Target, a Rieske domain-containing protein from Bacteroidota (possibly a single domain of it): MLIKIANSPEEINFNGEGIALVTLAGKQICIIRNGDNYYACSATCPHASGDLAKGYIDVLGNIVCPVHQYKFNLKNGRHTGGEPYFLKTYQVQNQKDGIFLII

Starting design, a 65-residue minibinder: MKEEILRKIEEVRPELTDETIGELMNMVFDAIEESPELKEELEEIAYYEPNPEIGEGIERVAESQ

Predicted complex (target, then binder):
Amino acid sequence: MLIKIANSPEEINFNGEGIALVTLAGKQICIIRNGDNYYACSATCPHASGDLAKGYIDVLGNIVCPVHQYKFNLKNGRHTGGEPYFLKTYQVQNQKDGIFLII
Amino acid sequence: MKEEILRKIEEVRPELTDETIGELMNMVFDAIEESPELKEELEEIAYYEPNPEIGEGIERVAESQ
Repeated sequence: MLIKIANSPEEINFNGEGIALVTLAGKQICIIRNGDNYYACSATCPHASGDLAKGYIDVLGNIVCPVHQYKFNLKNGRHTGGEPYFLKTYQVQNQKDGIFLII
Repeated sequence: MKEEILRKIEEVRPELTDETIGELMNMVFDAIEESPELKEELEEIAYYEPNPEIGEGIERVAESQ
């Protein structure tokens, strides 16, 4: 299902870490801007339910949970340390007519 | 949904990568969201899964839902 979340990137309220929290269809989702790329994931850390919207993006492009510093690859959702935690990810499309999320 | 997950497991098990296991886990997330009754079936699939990365991943996703 394709959902338009903004008419342009400027409409998204990214914080100083490049993370924005949106609620869509009852889900809390982080939208992440890192360089020229956009990513999306569940706002709930799969380790201990920490709030990923309050985390940050490290130099390798991973989202880092502020509670226990667990890191997840935004392209595939995998925990970078090899533990069997997976973060739900969503595809983001940045088009001329808007920013879209595939749920 | 169960059938699609079983097919994906068979597809990725021989050459598991970070990308393919991530795709599989996103399918598991979606399946439980759409059909919560599948949680028990997926937990059983995970229990008998010979590849521990796949099995533990499915188990962890199902438990979180």

The site on the target is made mostly of loops, which supply Pro46, Asn76, Arg78, Gly82 and the stretch from Pro84 to Thr89, while Lys27 comes from a strand. The binder faces it with helices 2 and 4. All structures and effects described here are computed, and none has been confirmed by experiment.

## Variant 1: Gly57Tyr

What does Gly57Tyr, in the binder's helix 4, do to the starting design?

Result: The variant scores far below the starting design, which stays in place. Gly57 only grazes the target's Pro84 and Phe86, and with tyrosine there the binder has no reliably modelled position. Glycine has no side chain, so the likely explanation is that the helix lies too close to this loop to admit one.

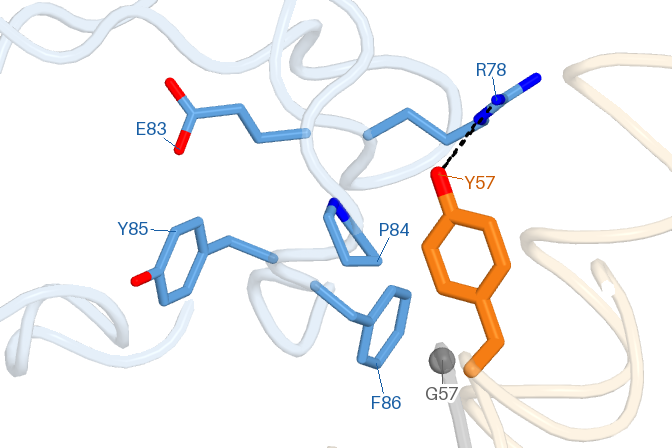
Gly57Tyr near the target's Pro84, Tyr85 and Phe86, with the old residue in gray, the new one in orange and target residues in blue. Throughout, dashed lines are the polar contacts of just the one model drawn; the text counts only contacts that most of the models share.

## Variant 2: Glu53Ala

How does the binder fare with Glu53Ala, a turn earlier in helix 4?

Result: It underperforms the starting design in silico, and the substitution is dropped. Glu53 forms a salt bridge with the target's Arg78, whereas Ala53 makes no lasting contact. Alanine seems too short to offer anything in exchange for the interaction it removes.

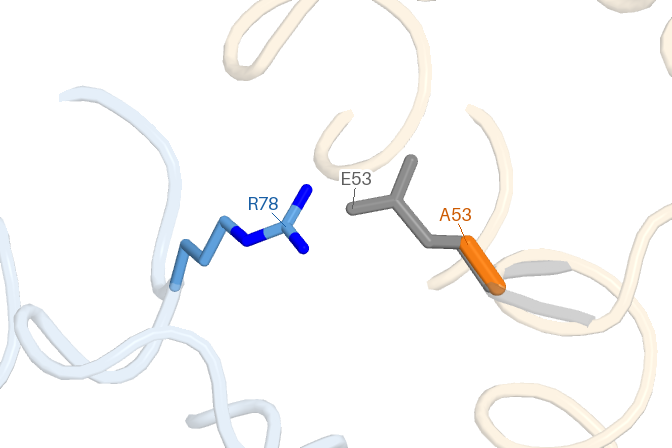
Glu53Ala beside the target's Arg78.

## Variant 3: Met25Ala

What happens when Met25Ala shortens a side chain in the binder's helix 2?

Result: The substitution is predicted to be severely damaging and is discarded. Met25 rests against the target's Phe86, and the alanine variant yields no trustworthy complex. Methionine's long, flexible side chain can mould itself to an aromatic ring, and a lone methyl group probably leaves a gap in that hydrophobic packing.

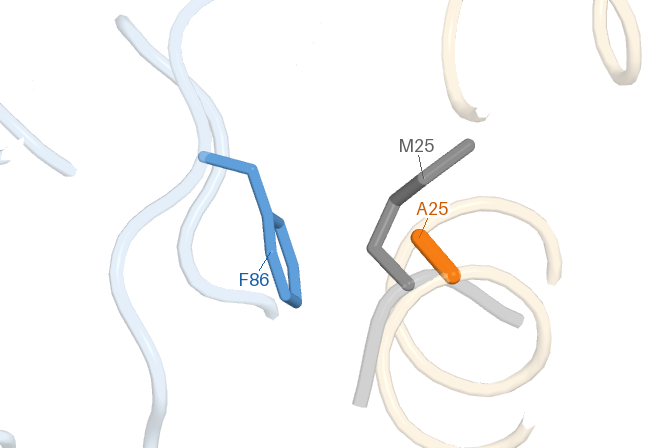
Met25Ala beside the target's Phe86.

## Variant 4: Asp18Ile

What is the effect of Asp18Ile, which puts a hydrophobic residue into helix 2?

Result: This variant is predicted to bind far more weakly than the starting design and is set aside. The binder's Asp18 both lies against the target's Arg78 and forms a salt bridge with it. With isoleucine, the binding arrangement becomes uncertain, plausibly because a hydrocarbon side chain cannot pair with arginine's positive charge.

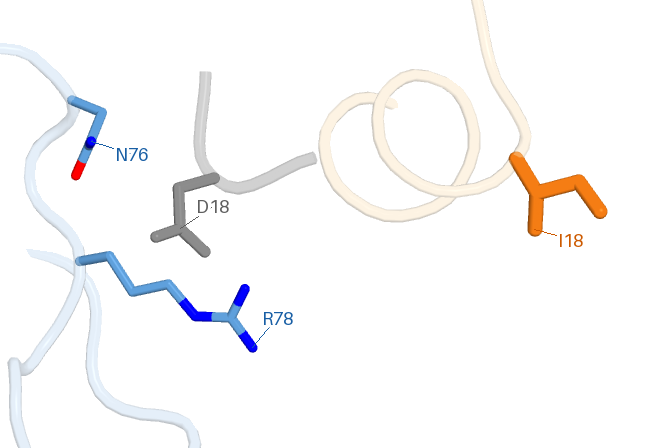
Asp18Ile near the target's Asn76 and Arg78, with the variant overlaid on the earlier design's pose.

## Variant 5: Pro14Gly

How does Pro14Gly, in the binder's helix 1, compare?

Result: It outperforms the starting design in silico and becomes the best design so far. Neither residue makes steady contact with the target, so contacts do not explain the gain. Trading rigid proline for flexible glycine might let the neighbouring helix 2 settle differently, but that is conjecture.

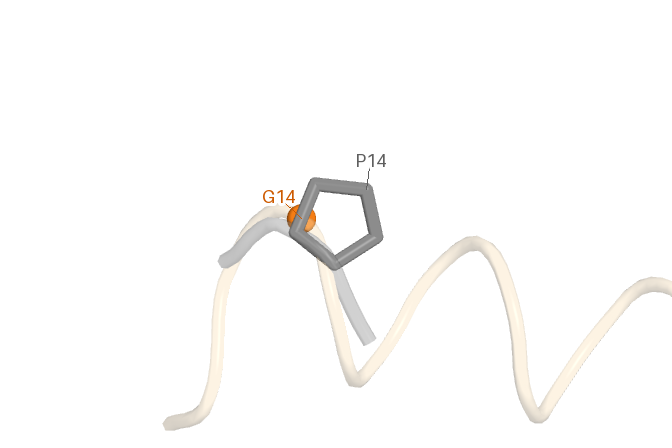
Pro14Gly, with no target residue near enough to be drawn.

## Variant 6: Asn26Asp

With Pro14Gly carried forward, what does Asn26Asp do in helix 2?

Result: The variant scores far below the best design so far and is dropped. The binder's Asn26 hydrogen-bonds to the target's Thr89, including its backbone, while the aspartate version cannot be placed with confidence. The two side chains are nearly the same size, but an amide can both donate and accept hydrogen bonds and a charged carboxylate only accepts. Thr89 may need that dual ability.

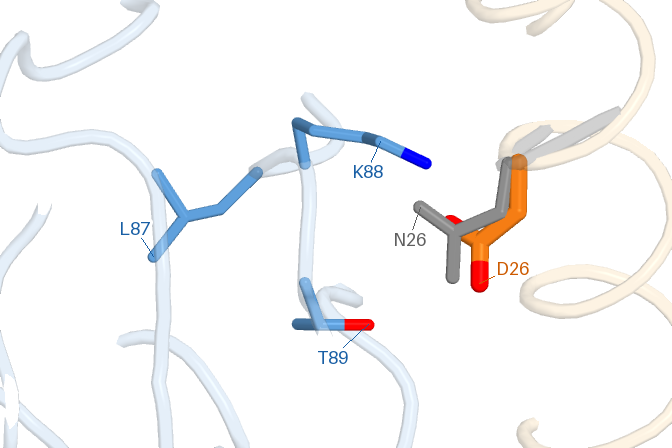
Asn26Asp near the target's Leu87, Lys88 and Thr89, with the variant superimposed on the earlier design's pose.

## Variant 7: Ile58Leu

What comes of Ile58Leu, an exchange of isomers in the binder's helix 4?

Result: It is predicted to be harmless but brings no gain, so Ile58 stays. Neither side chain holds a contact with the target, and both are hydrophobic and equal in size. The binder's Glu53 picks up some packing against the target's Arg78, with no evident effect on the outcome.

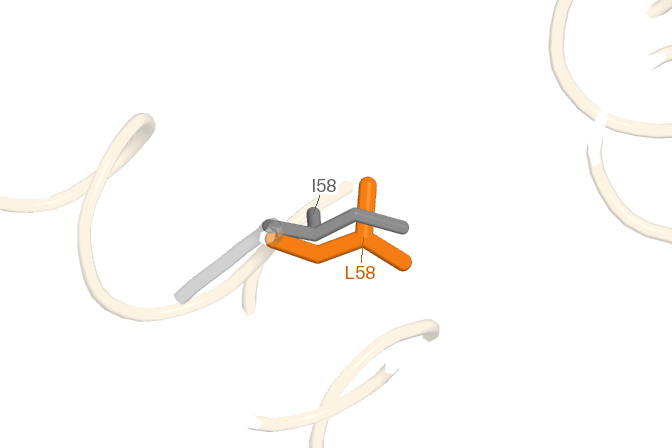
Ile58Leu, with no target residue close enough to appear.

## Variant 8: Asp18Tyr

How does the binder respond to an aromatic residue in helix 2, through Asp18Tyr?

Result: The substitution is predicted to be very harmful and is not kept. Aspartate's salt bridge and close fit with the target's Arg78 give way to an unreliable model of the complex. An aromatic ring can stack against arginine in principle, but here it apparently cannot stand in for a compact negative charge.

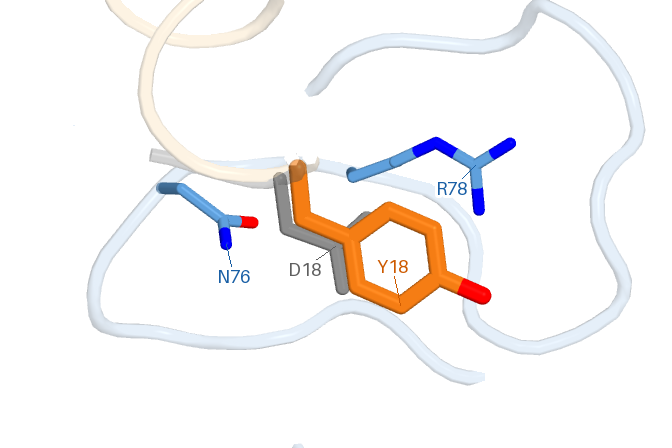
Asp18Tyr near the target's Asn76 and Arg78.

## Variant 9: Glu33Arg

What follows when Glu33Arg reverses a charge in the binder's helix 2?

Result: The variant underperforms the best design so far in silico by a wide margin and is discarded. Glu33 forms a salt bridge with the target's Lys27, and with arginine no dependable binding arrangement emerges. A positive side chain facing that lysine probably turns attraction into repulsion.

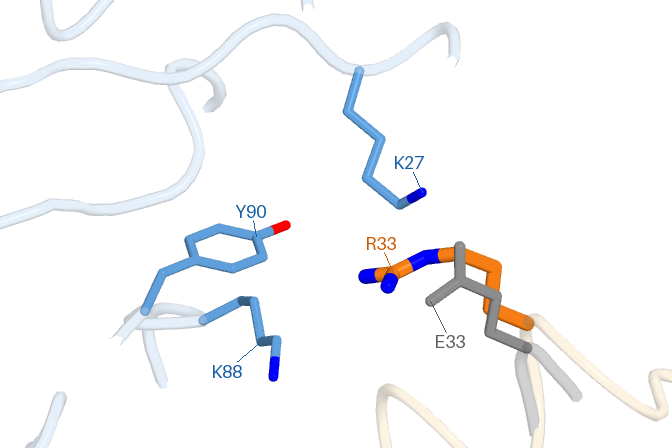
Glu33Arg near the target's Lys27, Lys88 and Tyr90.

## Variant 10: Phe29Tyr

What difference does Phe29Tyr make by adding a hydroxyl to a ring in helix 2?

Result: This variant is predicted to bind more tightly and becomes the best design so far. The binder's Phe29 packs against the target's Phe86 and Lys88. Tyr29 keeps the Lys88 packing, and its contact with Phe86 becomes a hydrogen bond to the backbone. Loops often leave backbone groups free to pair, and the gain likely comes from satisfying one while retaining an aromatic ring.

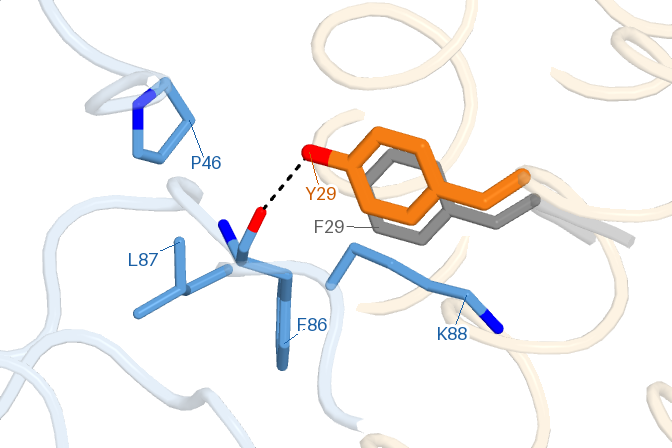
Phe29Tyr among the target's Pro46, Phe86, Leu87 and Lys88.

## Variant 11: Asp18Thr

On a binder now carrying Pro14Gly + Phe29Tyr, how does the small polar substitution Asp18Thr fare?

Result: It scores far below the best design so far, so Asp18 remains. The salt bridge to the target's Arg78 is no longer possible, and the binder's placement is again in doubt. Hydrophobic, aromatic and small polar replacements all fare badly, which points to the negative charge they lack.

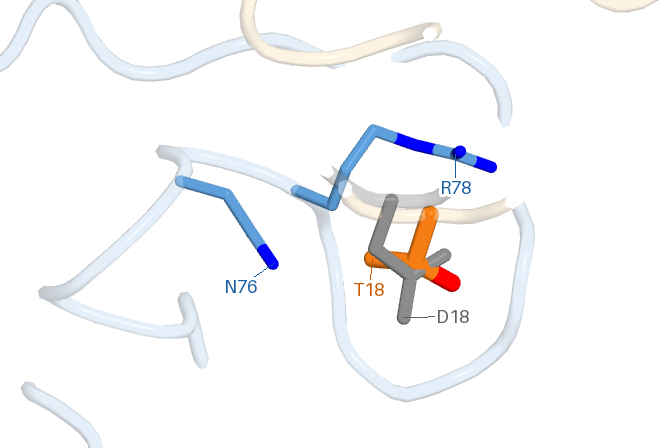
Asp18Thr near the target's Asn76 and Arg78.

## Variant 12: Glu33Lys

What does the more slender lysine do in helix 2, as Glu33Lys?

Result: The binder is predicted to bind much more weakly, and the substitution is dropped. In place of a complex with Glu33 paired to the target's Lys27, there is no convincing model. Lysine and arginine differ in shape but share a charge, which strengthens the inference that Lys27 repels them.

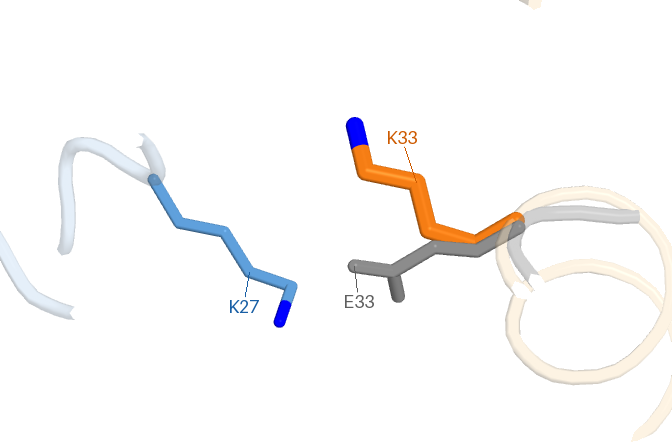
Glu33Lys beside the target's Lys27, with the variant overlaid on the earlier design's pose.

## Variant 13: Lys39Arg

What is the outcome of Lys39Arg, in the binder's helix 3?

Result: It is predicted to be tolerated, scoring about level with the best design so far, and is not adopted. Neither residue engages the target consistently. Both are long and positively charged, so the exchange presumably alters little that the interface depends on.

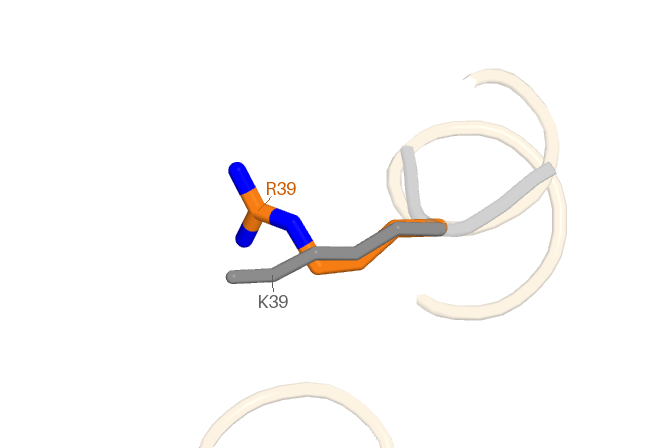
Lys39Arg, with no target residue in drawing range.

## Variant 14: Gly57Ala

How does Gly57Ala, which adds just a methyl group to helix 4, turn out?

Result: The substitution is predicted to be highly damaging, and glycine stays. Gly57 sits in glancing contact with the target's Pro84 and Phe86, and even alanine leaves the complex poorly defined. Alanine usually suits a helix better than glycine does, so lack of room against the target is the likelier cause, as with tyrosine.

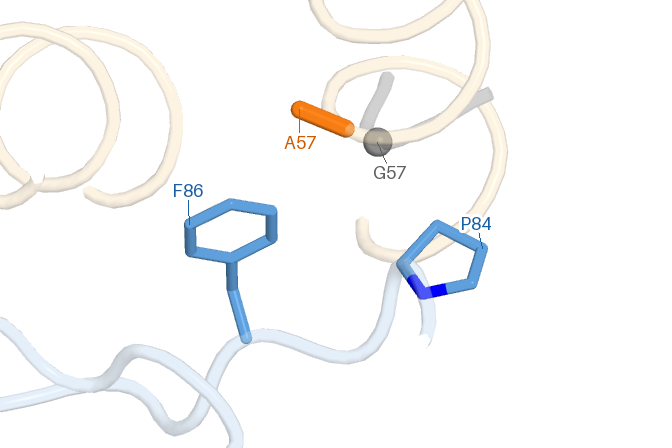
Gly57Ala near the target's Pro84 and Phe86, with the variant superimposed on the earlier design's pose.

## Variant 15: Asn26His

What happens with Asn26His, another polar residue in the binder's helix 2?

Result: This variant heavily underperforms the best design so far in silico and is set aside. Asparagine's hydrogen bonds to the target's Thr89 have no reliably modelled counterpart. Histidine can donate and accept, but its ring is bulkier and spaces those atoms differently. Taken with the aspartate result, this suggests that both the chemistry and the shape of the amide matter.

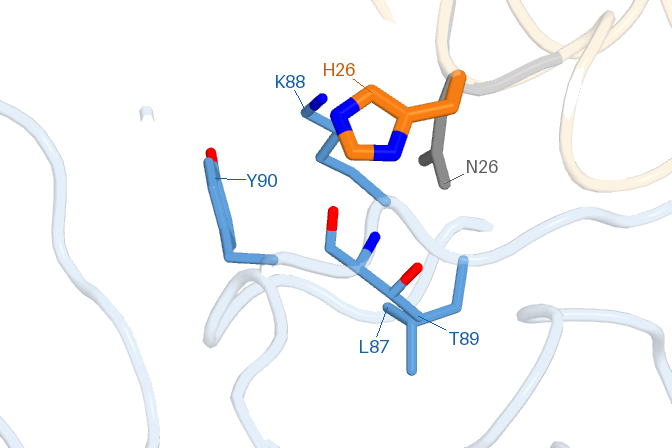
Asn26His near the target's Leu87 through Tyr90, with the variant overlaid on the earlier design's pose.

## Variant 16: Glu33Tyr

How does an uncharged ring compare in helix 2, through Glu33Tyr?

Result: It is predicted to be harmless, with no clear benefit, so Glu33 is retained. The salt bridge to the target's Lys27 is gone, but Tyr33 lies against that lysine and hydrogen-bonds to the backbone of the target's Ala25. These contacts seem to compensate, implying that the position can do without a negative charge even though it fares badly with a positive one.

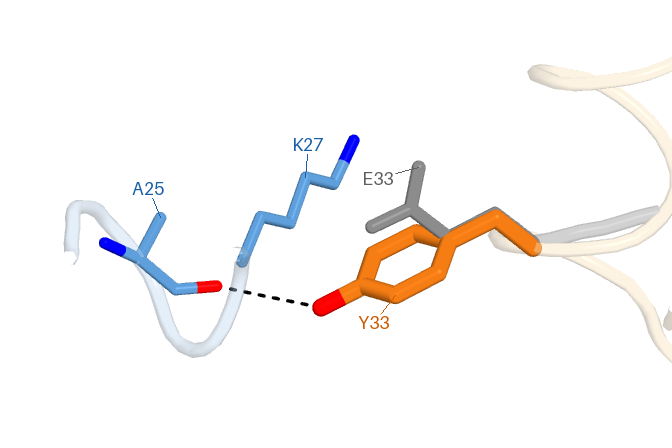
Glu33Tyr beside the target's Ala25 and Lys27.

## Variant 17: Glu53Leu

What does Glu53Leu do by making this helix 4 position hydrophobic?

Result: The substitution is predicted to be advantageous, giving a new best design so far. Glu53's salt bridge with the target's Arg78 is replaced by Leu53 packing against Arg78, Pro84 and Phe86. Those residues offer a hydrocarbon stem and two nonpolar rings, and covering them appears to be worth more than the charge pair. Alanine also gives up the salt bridge but presumably cannot reach this patch.

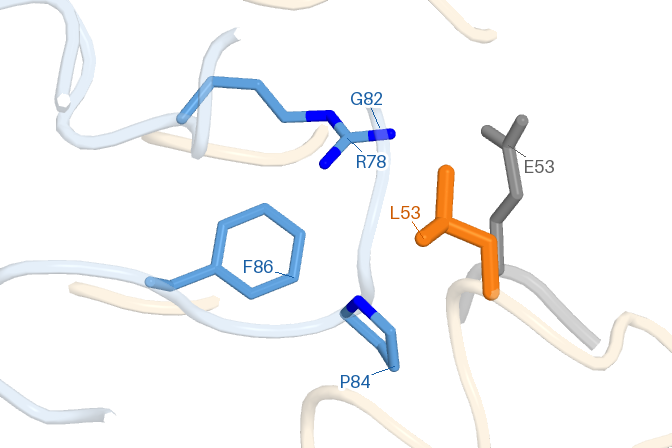
Glu53Leu among the target's Arg78, Gly82, Pro84 and Phe86.

## Variant 18: Gly22Asn

With Glu53Leu carried forward too, what is the effect of Gly22Asn in helix 2?

Result: The variant scores far below the best design so far and is discarded. Gly22 just brushes the target's Asn76, whereas Asn22 packs against it and hydrogen-bonds to the target's Thr89. The binder's Asp18 also gains contact with Asn76. These added contacts do not explain the loss, though a side chain here may crowd a closely fitted part of the interface.

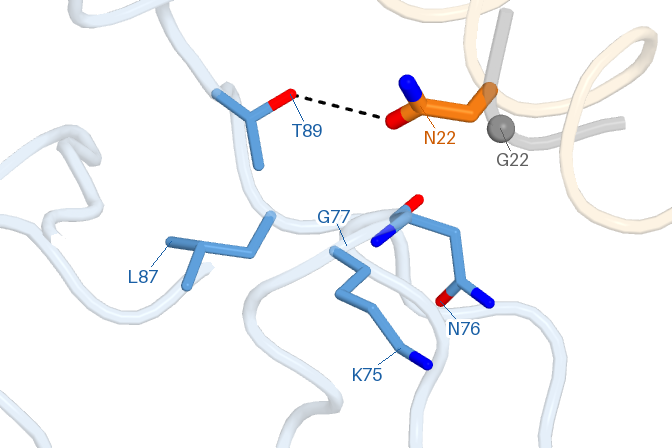
Gly22Asn near the target's Lys75, Asn76, Gly77, Leu87 and Thr89.

## The final design

The best design overall carries Pro14Gly + Phe29Tyr + Glu53Leu. It scores far above the starting design, and its interface is predicted with confidence.

Final sequence: MKEEILRKIEEVRGELTDETIGELMNMVYDAIEESPELKEELEEIAYYEPNPLIGEGIERVAESQ

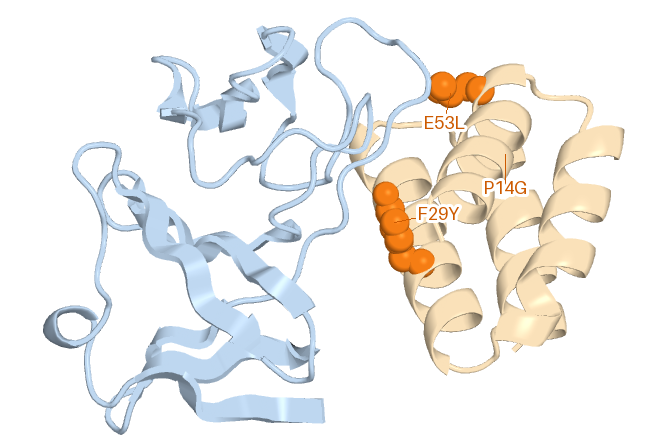
The whole final complex, with the target in pale blue, the binder in pale orange and side chains that differ from the start as orange spheres.

## What this target wants from a binder

The predictions favor hydrophobic cover for the target's Phe86, provided by the binder's Ile21, Met25 and Leu53, with Leu53 also reaching Arg78 and Pro84. Around this patch, they favor a negative charge at binder position 18 for Arg78, an asparagine at 26 for Thr89, and a tyrosine at 29 that packs against Lys88 and hydrogen-bonds to the Phe86 backbone. At position 33, either glutamate or tyrosine suits the target's Lys27. Glycine is preferred to proline at 14, for reasons the contacts do not reveal.

The binder's Asp30 pairs with the target's Lys88, Glu56 lies against Pro84, and Arg60 packs against Pro84 and Tyr85 while hydrogen-bonding to the latter. Like Ile21, these positions are never varied, so their individual importance is unknown.

The predictions disfavor shrinking binder positions 25 or 53 to alanine, removing the charge at 18, replacing the amide at 26 and placing a positive charge at 33. They also favor leaving Gly22 and Gly57 as they are, since these glycines lie close to the target and every side chain tried there carries a large computed cost.